# Shaping a nanobody against an EthD domain protein

The target is an EthD domain-containing protein from an Actinomycetes bacterium, and the sequence shown may be a single domain of it. The site is a largely helical surface with loops at its edge. The binder is a 116-residue nanobody. All structures here are modeled, so every effect on binding is a prediction rather than a measurement.

Target sequence: MTVKVHIWLRRKEGISPEDFREYWVNTHAPISRDGYEHLKGYDIHLVTKVPRDAEAPYDGLAVLTWEDRDGFGADMQSEVAKQGTDDLANFTSASGLLFVEEIPVK

Starting nanobody: EVQLQASGGGLVQAGGSLRLSCAASRSIAGAYVMGWYRQAPGKQRELVASIFKGGSTYYPDSVKGRFAISRDNAENTVYLQMNSLKPEDTAVYYCNTQDSGGRQFWGQGTQVTVSS

In silico complex, binder last:
């Protein structure tokens, strides 16, 4: 069964949205994109605007997809997973991982 | 690969200042983040300053307002200006950079000793 994971990220205080974006796209994401053997999808969803200038719950969302639990488990036990987790401290103040069910309604 | 060499350490009295330099063997213009870390005997290495390609900086509370990181891409050098030094700042200081795949490169350290 497909495994889909959401990882929300808050950027570190003092780091501009532009530096956060550039670091994530060019340094952080390649760790997983190039290193995970079984990863099938990786999308970055950056928060660009919050209506009424409210505070956003996070600054960006990583959406990662594996085809099955065995591939997900293998990748999560890899040195790549540790490297990616350690790298979060370089540009984020907080993050969290959620398992999700994707239900296409259109 | 990038080779980094930190220098500028030494002995200084509390309240004093030092400026550390980190010379890179290759252009740093494309580096998305560079940083300074320190390690005191018996403690884990800790970040004391980061600078991003677009100029953003980060400092932990222990040094905020006292330390300033800067980079000179033309000289391939990163600096750490340390002011109002305290005995607690005594450590070996290291500079660091990462490539696009997150692979870290560390310089050899330079000793900073702050006497009371």
């Amino acid at each position: 069964m497909t495994v889909k994971v959401h990882i929300w990220l808050r950027r570190k205080e003092g780091i501009s949205p532009e530096d956060f974006r550039e670091y994530w796209v060019n340094t952080h994401a390649p760790i997983s994109r190039d290193g995970y053997e079984h990863l099938k999808g990786y999308d970055i969803h950056l928060v660009t605007k919050v209506p009424r200038d409210a505070e956003a719950p996070y600054d960006g969302l990583a959406v990662l997809t594996w085809e099955d639990r065995d591939g997900f488990g293998a990748d999560m036990q890899s040195e790549v997973a540790k490297q990616g987790t350690d790298d979060l401290a370089n540009f984020t103040s907080a993050s969290g991982l959620l398992f999700v069910e994707e239900i296409p309604v259109k | 690969e990038v080779q980094l060499q930190a220098s500028g350490g030494g002995l200084v009295q509390a309240g004093g200042s030092l400026r550390l330099s980190c010379a890179a063997s290759r252009s740093i213009a494309g580096a998305y983040v560079m940083g300074w870390y320190r390690q005191a005997p018996g403690k884990q290495r800790e970040l004391v300053a980061s600078i991003f390609k677009g100029g953003s900086t980060y400092y932990p509370d222990s040094v905020k307002g006292r330390f300033a990181i800067s980079r000179d891409n033309a000289e391939n050098t990163v600096y750490l200006q340390m002011n109002s030094l305290k005995p607690e700042d005594t450590a070996v200081y290291y500079c660091n950079t990462q490539d696009s795949g997150g692979r870290q490169f560390w310089g050899q350290g330079t000793q900073v000793t702050v006497s009371s």

Numbering runs sequentially along each chain, without an antibody numbering scheme. At the start, the binder's CDR1 loop sets Y32 against target E22 and N26, and V33 against target Y23. In CDR2, F52 rests on target I15, D19, Y23 and F91, while G54 and S56 hydrogen-bond to target D19. In CDR3, Q98 hydrogen-bonds to target Y23.

Every mutation is in the binder. Each design is built on and compared with the reference, meaning the best design so far.

## The rim and the aromatic contacts

Is R to E at position 103 predicted to outperform the reference?

Result: No, it underperforms badly. Binder R103 in CDR3 only grazes target Q83, yet with its charge reversed no reliable complex emerges. So faint a contact does not explain the loss.

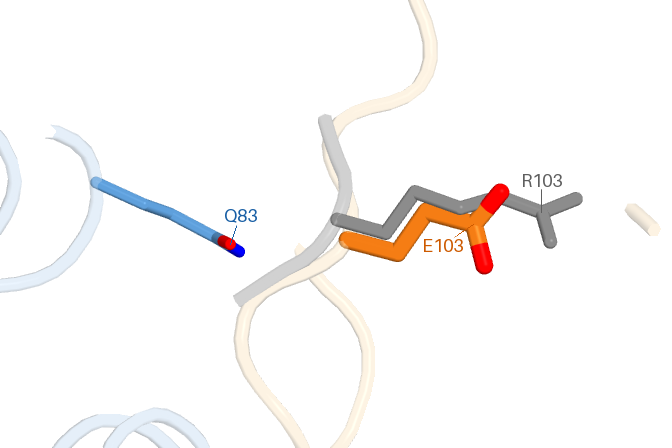
R to E at position 103 near target Q83, with the old side chain gray, the new one orange and target residues blue, as in all close-ups. These views use one predicted model apiece and draw its polar contacts as dashes; the description keeps to bonds found in a majority of the models.

Would Y to E at position 32 with F to Y at position 52 give a better predicted binder?

Result: No, a worse one, with no dependable placement on the target. Binder Y32 loses the ring that lies against target E22 and N26. Position 52 gains a hydroxyl, which may sit poorly near target I15 and F91, but the two effects cannot be separated.

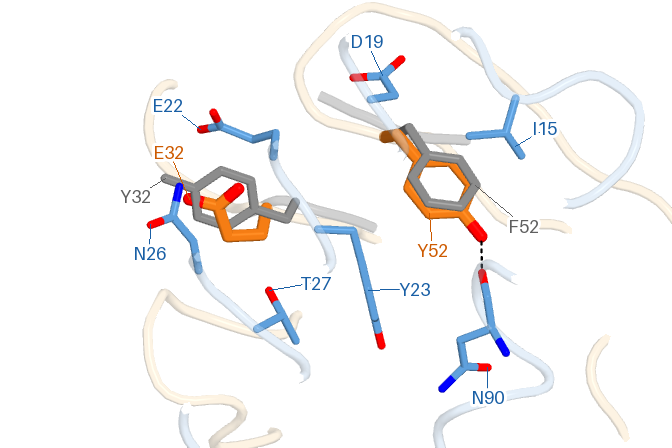
Y to E at position 32 and F to Y at position 52, with target I15, D19, E22, Y23 and N26.

With Y to D at position 58 and S to Y at position 100, would the modeled binder hold on more firmly?

Result: No, far less firmly, and its position becomes uncertain. In the reference, binder Y58 leans on target K12, while S100 skims target N26, T27 and P30. Losing one ring or accommodating the other could be responsible.

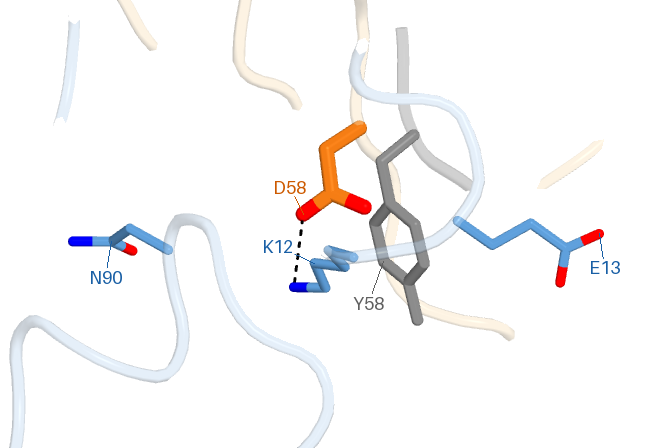
Y to D at position 58, with target K12, E13 and N90.

## The helical face around target Y23

Are Y to E at position 32 and V to R at position 33 a predicted improvement or a liability?

Result: An improvement, and this design becomes the reference. Binder E32 still lies against target E22 and N26, although it loses tyrosine's hydrogen bond and brings like charges together. The longer R33 keeps valine's contact with target Y23 and also reaches target N90. Elsewhere, binder Q98 gains packing on target Y23 and a hydrogen bond to target D87, and binder G101 forms a backbone-to-backbone hydrogen bond with target N26.

Arginine plausibly suits this acidic neighborhood, though neither mutation is tested alone. E32 also appears in the earlier losing pair, so its presence does not decide the outcome.

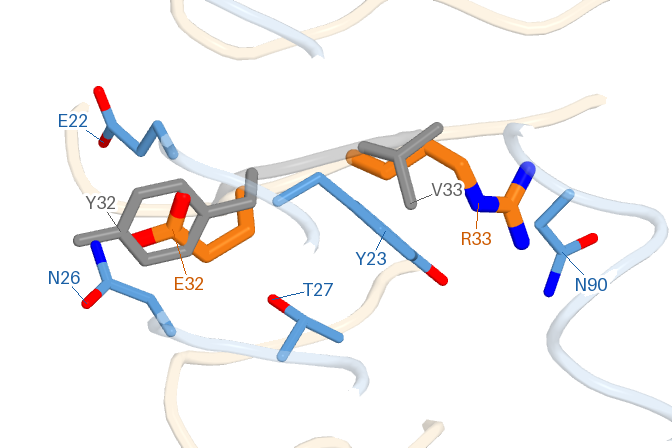
Y to E at position 32 and V to R at position 33, with target E22, Y23, N26 and N90.

Is G to P at position 55 expected to outperform the reference?

Result: No, it underperforms. Either residue only brushes target D19, and binder E32 even gains a hydrogen bond to target N26. The contacts leave the loss unexplained, but proline may restrict a CDR2 turn that needs glycine's freedom.

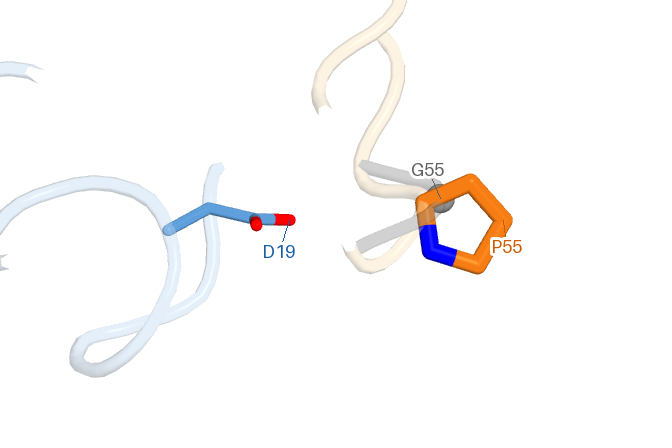
G to P at position 55, beside target D19.

Would R to V at position 33 with Q to L at position 98 yield a better predicted binder?

Result: No, a much worse one. Both new side chains touch target Y23, but valine falls short of target N90, and leucine cannot make glutamine's hydrogen bonds to target Y23 and D87. Binder G101 also loses its bond to target N26, while binder E32 gains one. Nonpolar contact with target Y23 seems a poor substitute for this wider network.

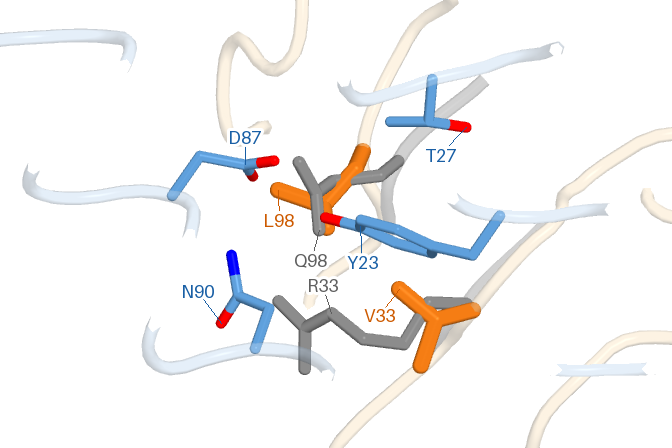
R to V at position 33 and Q to L at position 98, with target Y23, T27, D87 and N90.

## The CDR2 patch and its surroundings

With E to D at position 32 and F to S at position 52, would the modeled grip be firmer?

Result: No, far weaker, with no trustworthy binding arrangement. Aspartate shortens the binder's reach toward target E22 and N26, while serine removes the ring resting on target I15, D19, Y23 and F91. The missing ring is the likelier cause, though it is not isolated.

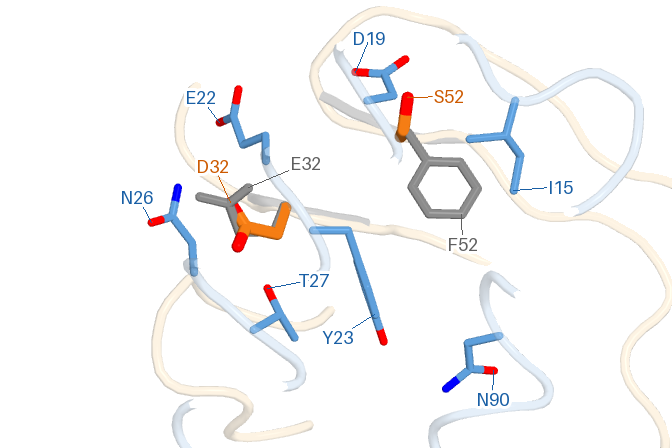
E to D at position 32 and F to S at position 52, overlaid on the reference pose with target I15, D19, E22 and Y23.

Do F to L at position 52 and S to P at position 56 improve predicted binding, or are they a liability?

Result: They are a severe liability, and the complex cannot be modeled with confidence. Leucine is hydrophobic but lacks the flat face of binder F52. Binder S56 hydrogen-bonds to target S16 and D19, and proline has neither its hydroxyl nor its backbone NH. Either loss could undermine this patch.

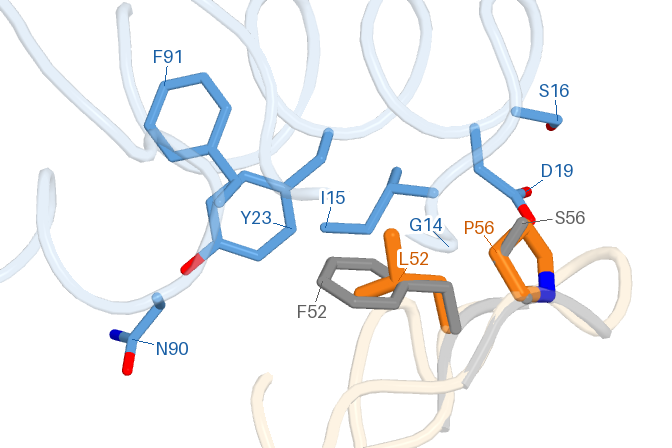
F to L at position 52 and S to P at position 56, overlaid on the reference pose with target I15, S16, D19 and F91.

Is a design with Y to R at position 58 and G to Q at position 102 predicted to beat the reference?

Result: No, it falls far behind and finds no convincing placement. Arginine replaces the ring on target K12 with a like charge, and glutamine adds bulk where glycine skims target N26 and T27. Both replacements of binder Y58 fare badly, but each comes with a second mutation.

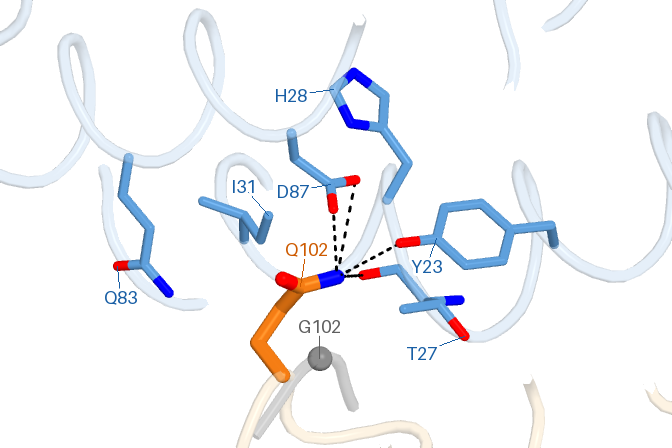
G to Q at position 102, with target Y23, T27, H28, I31, Q83 and D87.

Would F to W at position 52 make a better predicted binder?

Result: No, a worse one. Tryptophan touches the same target residues, I15, D19, Y23 and F91, so lost contacts are not the explanation. This single mutation suggests that the patch fits phenylalanine's size and shape better.

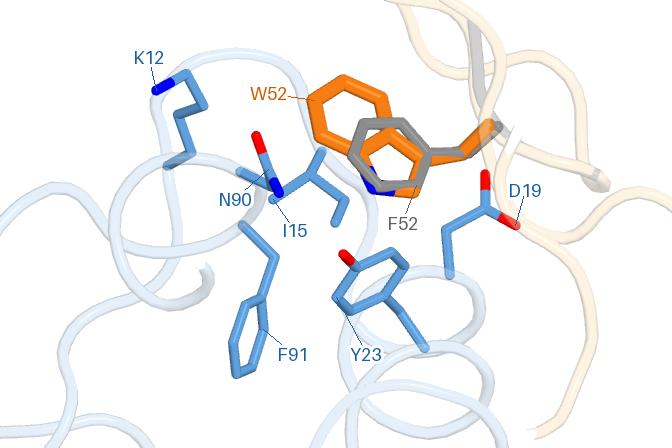
F to W at position 52, with target I15, D19, Y23 and F91.

With T to S at position 57, would the modeled binder hold on more firmly?

Result: No, about as firmly as before, so the reference stays. Both residues barely reach the target loop at E13, G14 and I15, and threonine's methyl group appears to add little.

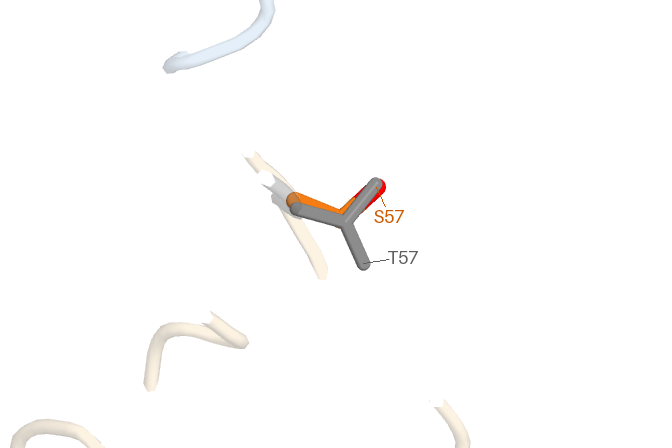
T to S at position 57, with no target residue close enough to draw.

Is T to Y at position 57 a predicted improvement or a liability?

Result: Neither; it is neutral, and threonine stays. Even this large ring only grazes target E13 and G14. Tolerance of both small and large residues suggests that the side chain lies mostly outside the interface.

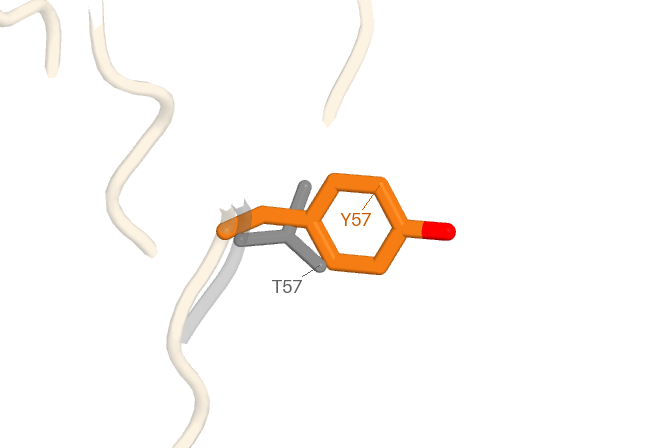
T to Y at position 57, with no target residue near enough to show.

## CDR3 and the neighboring loops

Is G to E at position 101 expected to outperform the reference?

Result: No, it underperforms. The backbone hydrogen bond to target N26 disappears, leaving glutamate in faint contact with target N26, T27 and P30. Glycine probably lets CDR3 approach the helix in a way that a long side chain hinders.

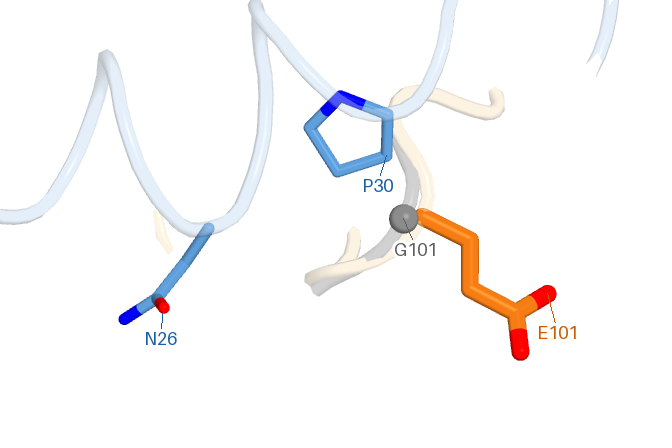
G to E at position 101, with target N26 and P30.

Would S to P at position 100 give a better predicted binder?

Result: Yes, a better one, and it becomes the reference. Proline touches target N26 and T27 as lightly as serine does, so contacts do not account for the gain. It may stiffen CDR3 in a useful shape next to binder G101.

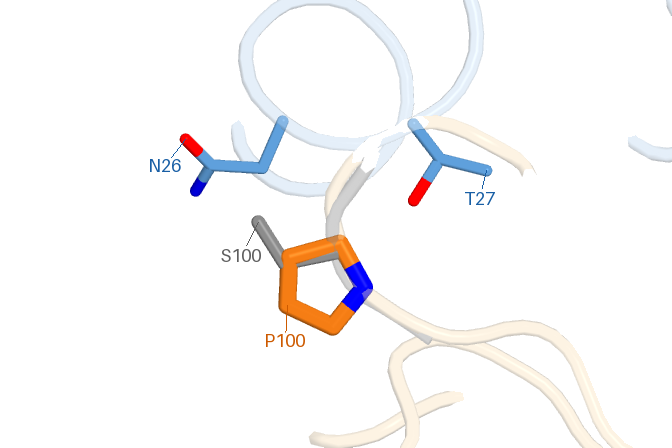
S to P at position 100, with target N26 and T27.

With K to R at position 53 and G to K at position 101, would the modeled hold be firmer?

Result: No, less firm. Binder K53 lightly touches target D19 and E22, whereas arginine grazes only D19. Lysine at 101 loses the backbone bond to target N26, and new contacts from binder E32 to target Y23 and N26 do not compensate. Both charges at 101 lose that bond, which suggests a problem of bulk or backbone shape.

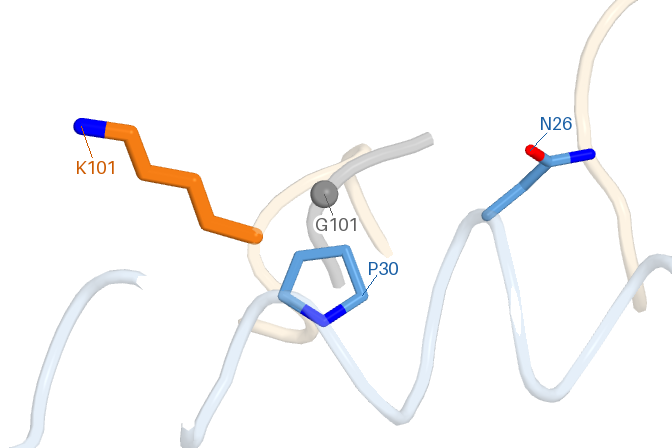
G to K at position 101, with target N26 and P30.

Do R to E at position 33 and G to A at position 55 improve predicted binding, or are they a liability?

Result: They are a major liability, leaving no credible modeled complex. Glutamate reverses the charge of the side chain lying on target Y23 and N90, in an already acidic area. Alanine may disturb binder G55, whose backbone hydrogen-bonds to target D19 in this reference. Either could contribute.

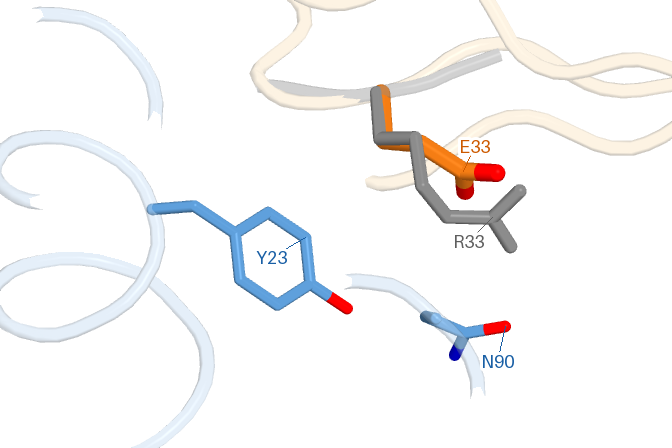
R to E at position 33, overlaid on the reference pose with target Y23 and N90.

Are G to P at position 55 and T to E at position 57 together predicted to outperform the reference?

Result: No, they underperform. Proline gives up the backbone bond to target D19, and glutamate merely brushes target G14, though binder E32 gains packing on target N26. Proline is the likelier cause, since it also hurts alone and position 57 tolerates other changes.

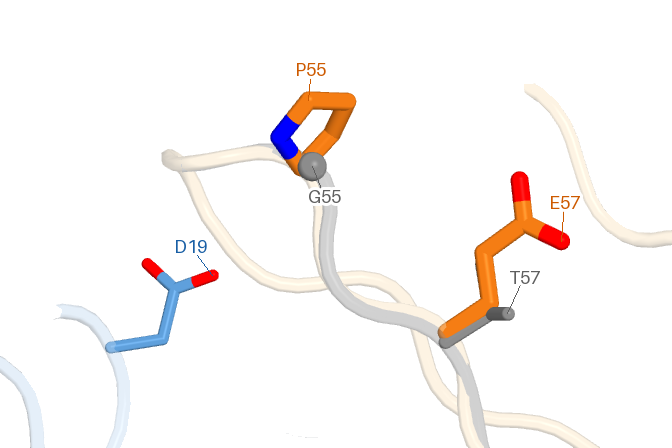
G to P at position 55 and T to E at position 57, with target D19.

Would Q to A at position 98 with D to Y at position 99 yield a better predicted binder?

Result: Yes, a better one, and both mutations are kept. Alanine gives up glutamine's hydrogen bonds to target Y23 and D87, and tyrosine only skims target N26 and T27. However, binder Q104 now bonds to target D87, and binder E32 shifts its packing from target T27 to N26.

Making room at 98 or shedding a negative charge at 99 may help, but neither is isolated. Glutamine at 98 is evidently replaceable in this setting, which hints that losing R33 matters in the earlier design with leucine at 98.

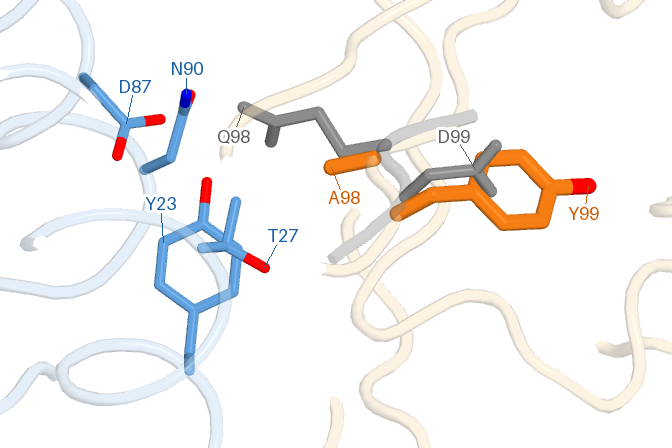
Q to A at position 98 and D to Y at position 99, with target Y23, T27, D87 and N90.

## What this target wants from a binder

This last design is the best overall, predicted to bind far better than the start through a confidently modeled interface. It carries the new residues E32, R33, A98, Y99 and P100.

Final nanobody: EVQLQASGGGLVQAGGSLRLSCAASRSIAGAERMGWYRQAPGKQRELVASIFKGGSTYYPDSVKGRFAISRDNAENTVYLQMNSLKPEDTAVYYCNTAYPGGRQFWGQGTQVTVSS

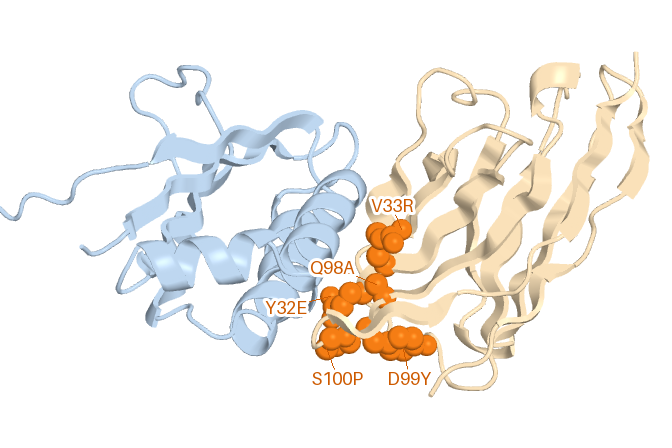
The whole final complex, with the target pale blue, the binder pale orange and side chains that differ from the start as orange spheres.

The predictions favor keeping the binder's CDR2 core: phenylalanine at 52 on target I15, D19, Y23 and F91, glycines at 54 and 55, and serine at 56 bonding to target S16 and D19. In the final model, binder K53 forms a salt bridge with target E22, Y58 rests on target K12, and framework Y37 hydrogen-bonds to target N90.

Along the helices, they favor a long, positive side chain at binder position 33, spanning target Y23 and N90, paired here with E32. In CDR3 they favor A98 with Y99, proline at 100 and glycine at 101 for the backbone bond to target N26, while Q104 serves target D87. Binder position 57 accepts serine or tyrosine without benefit.

Single mutations argue against tryptophan at 52, proline at 55 and glutamate at 101 or 103. Paired mutations add less certain warnings against shrinking F52, replacing S56 or Y58, and reversing the charge at 33.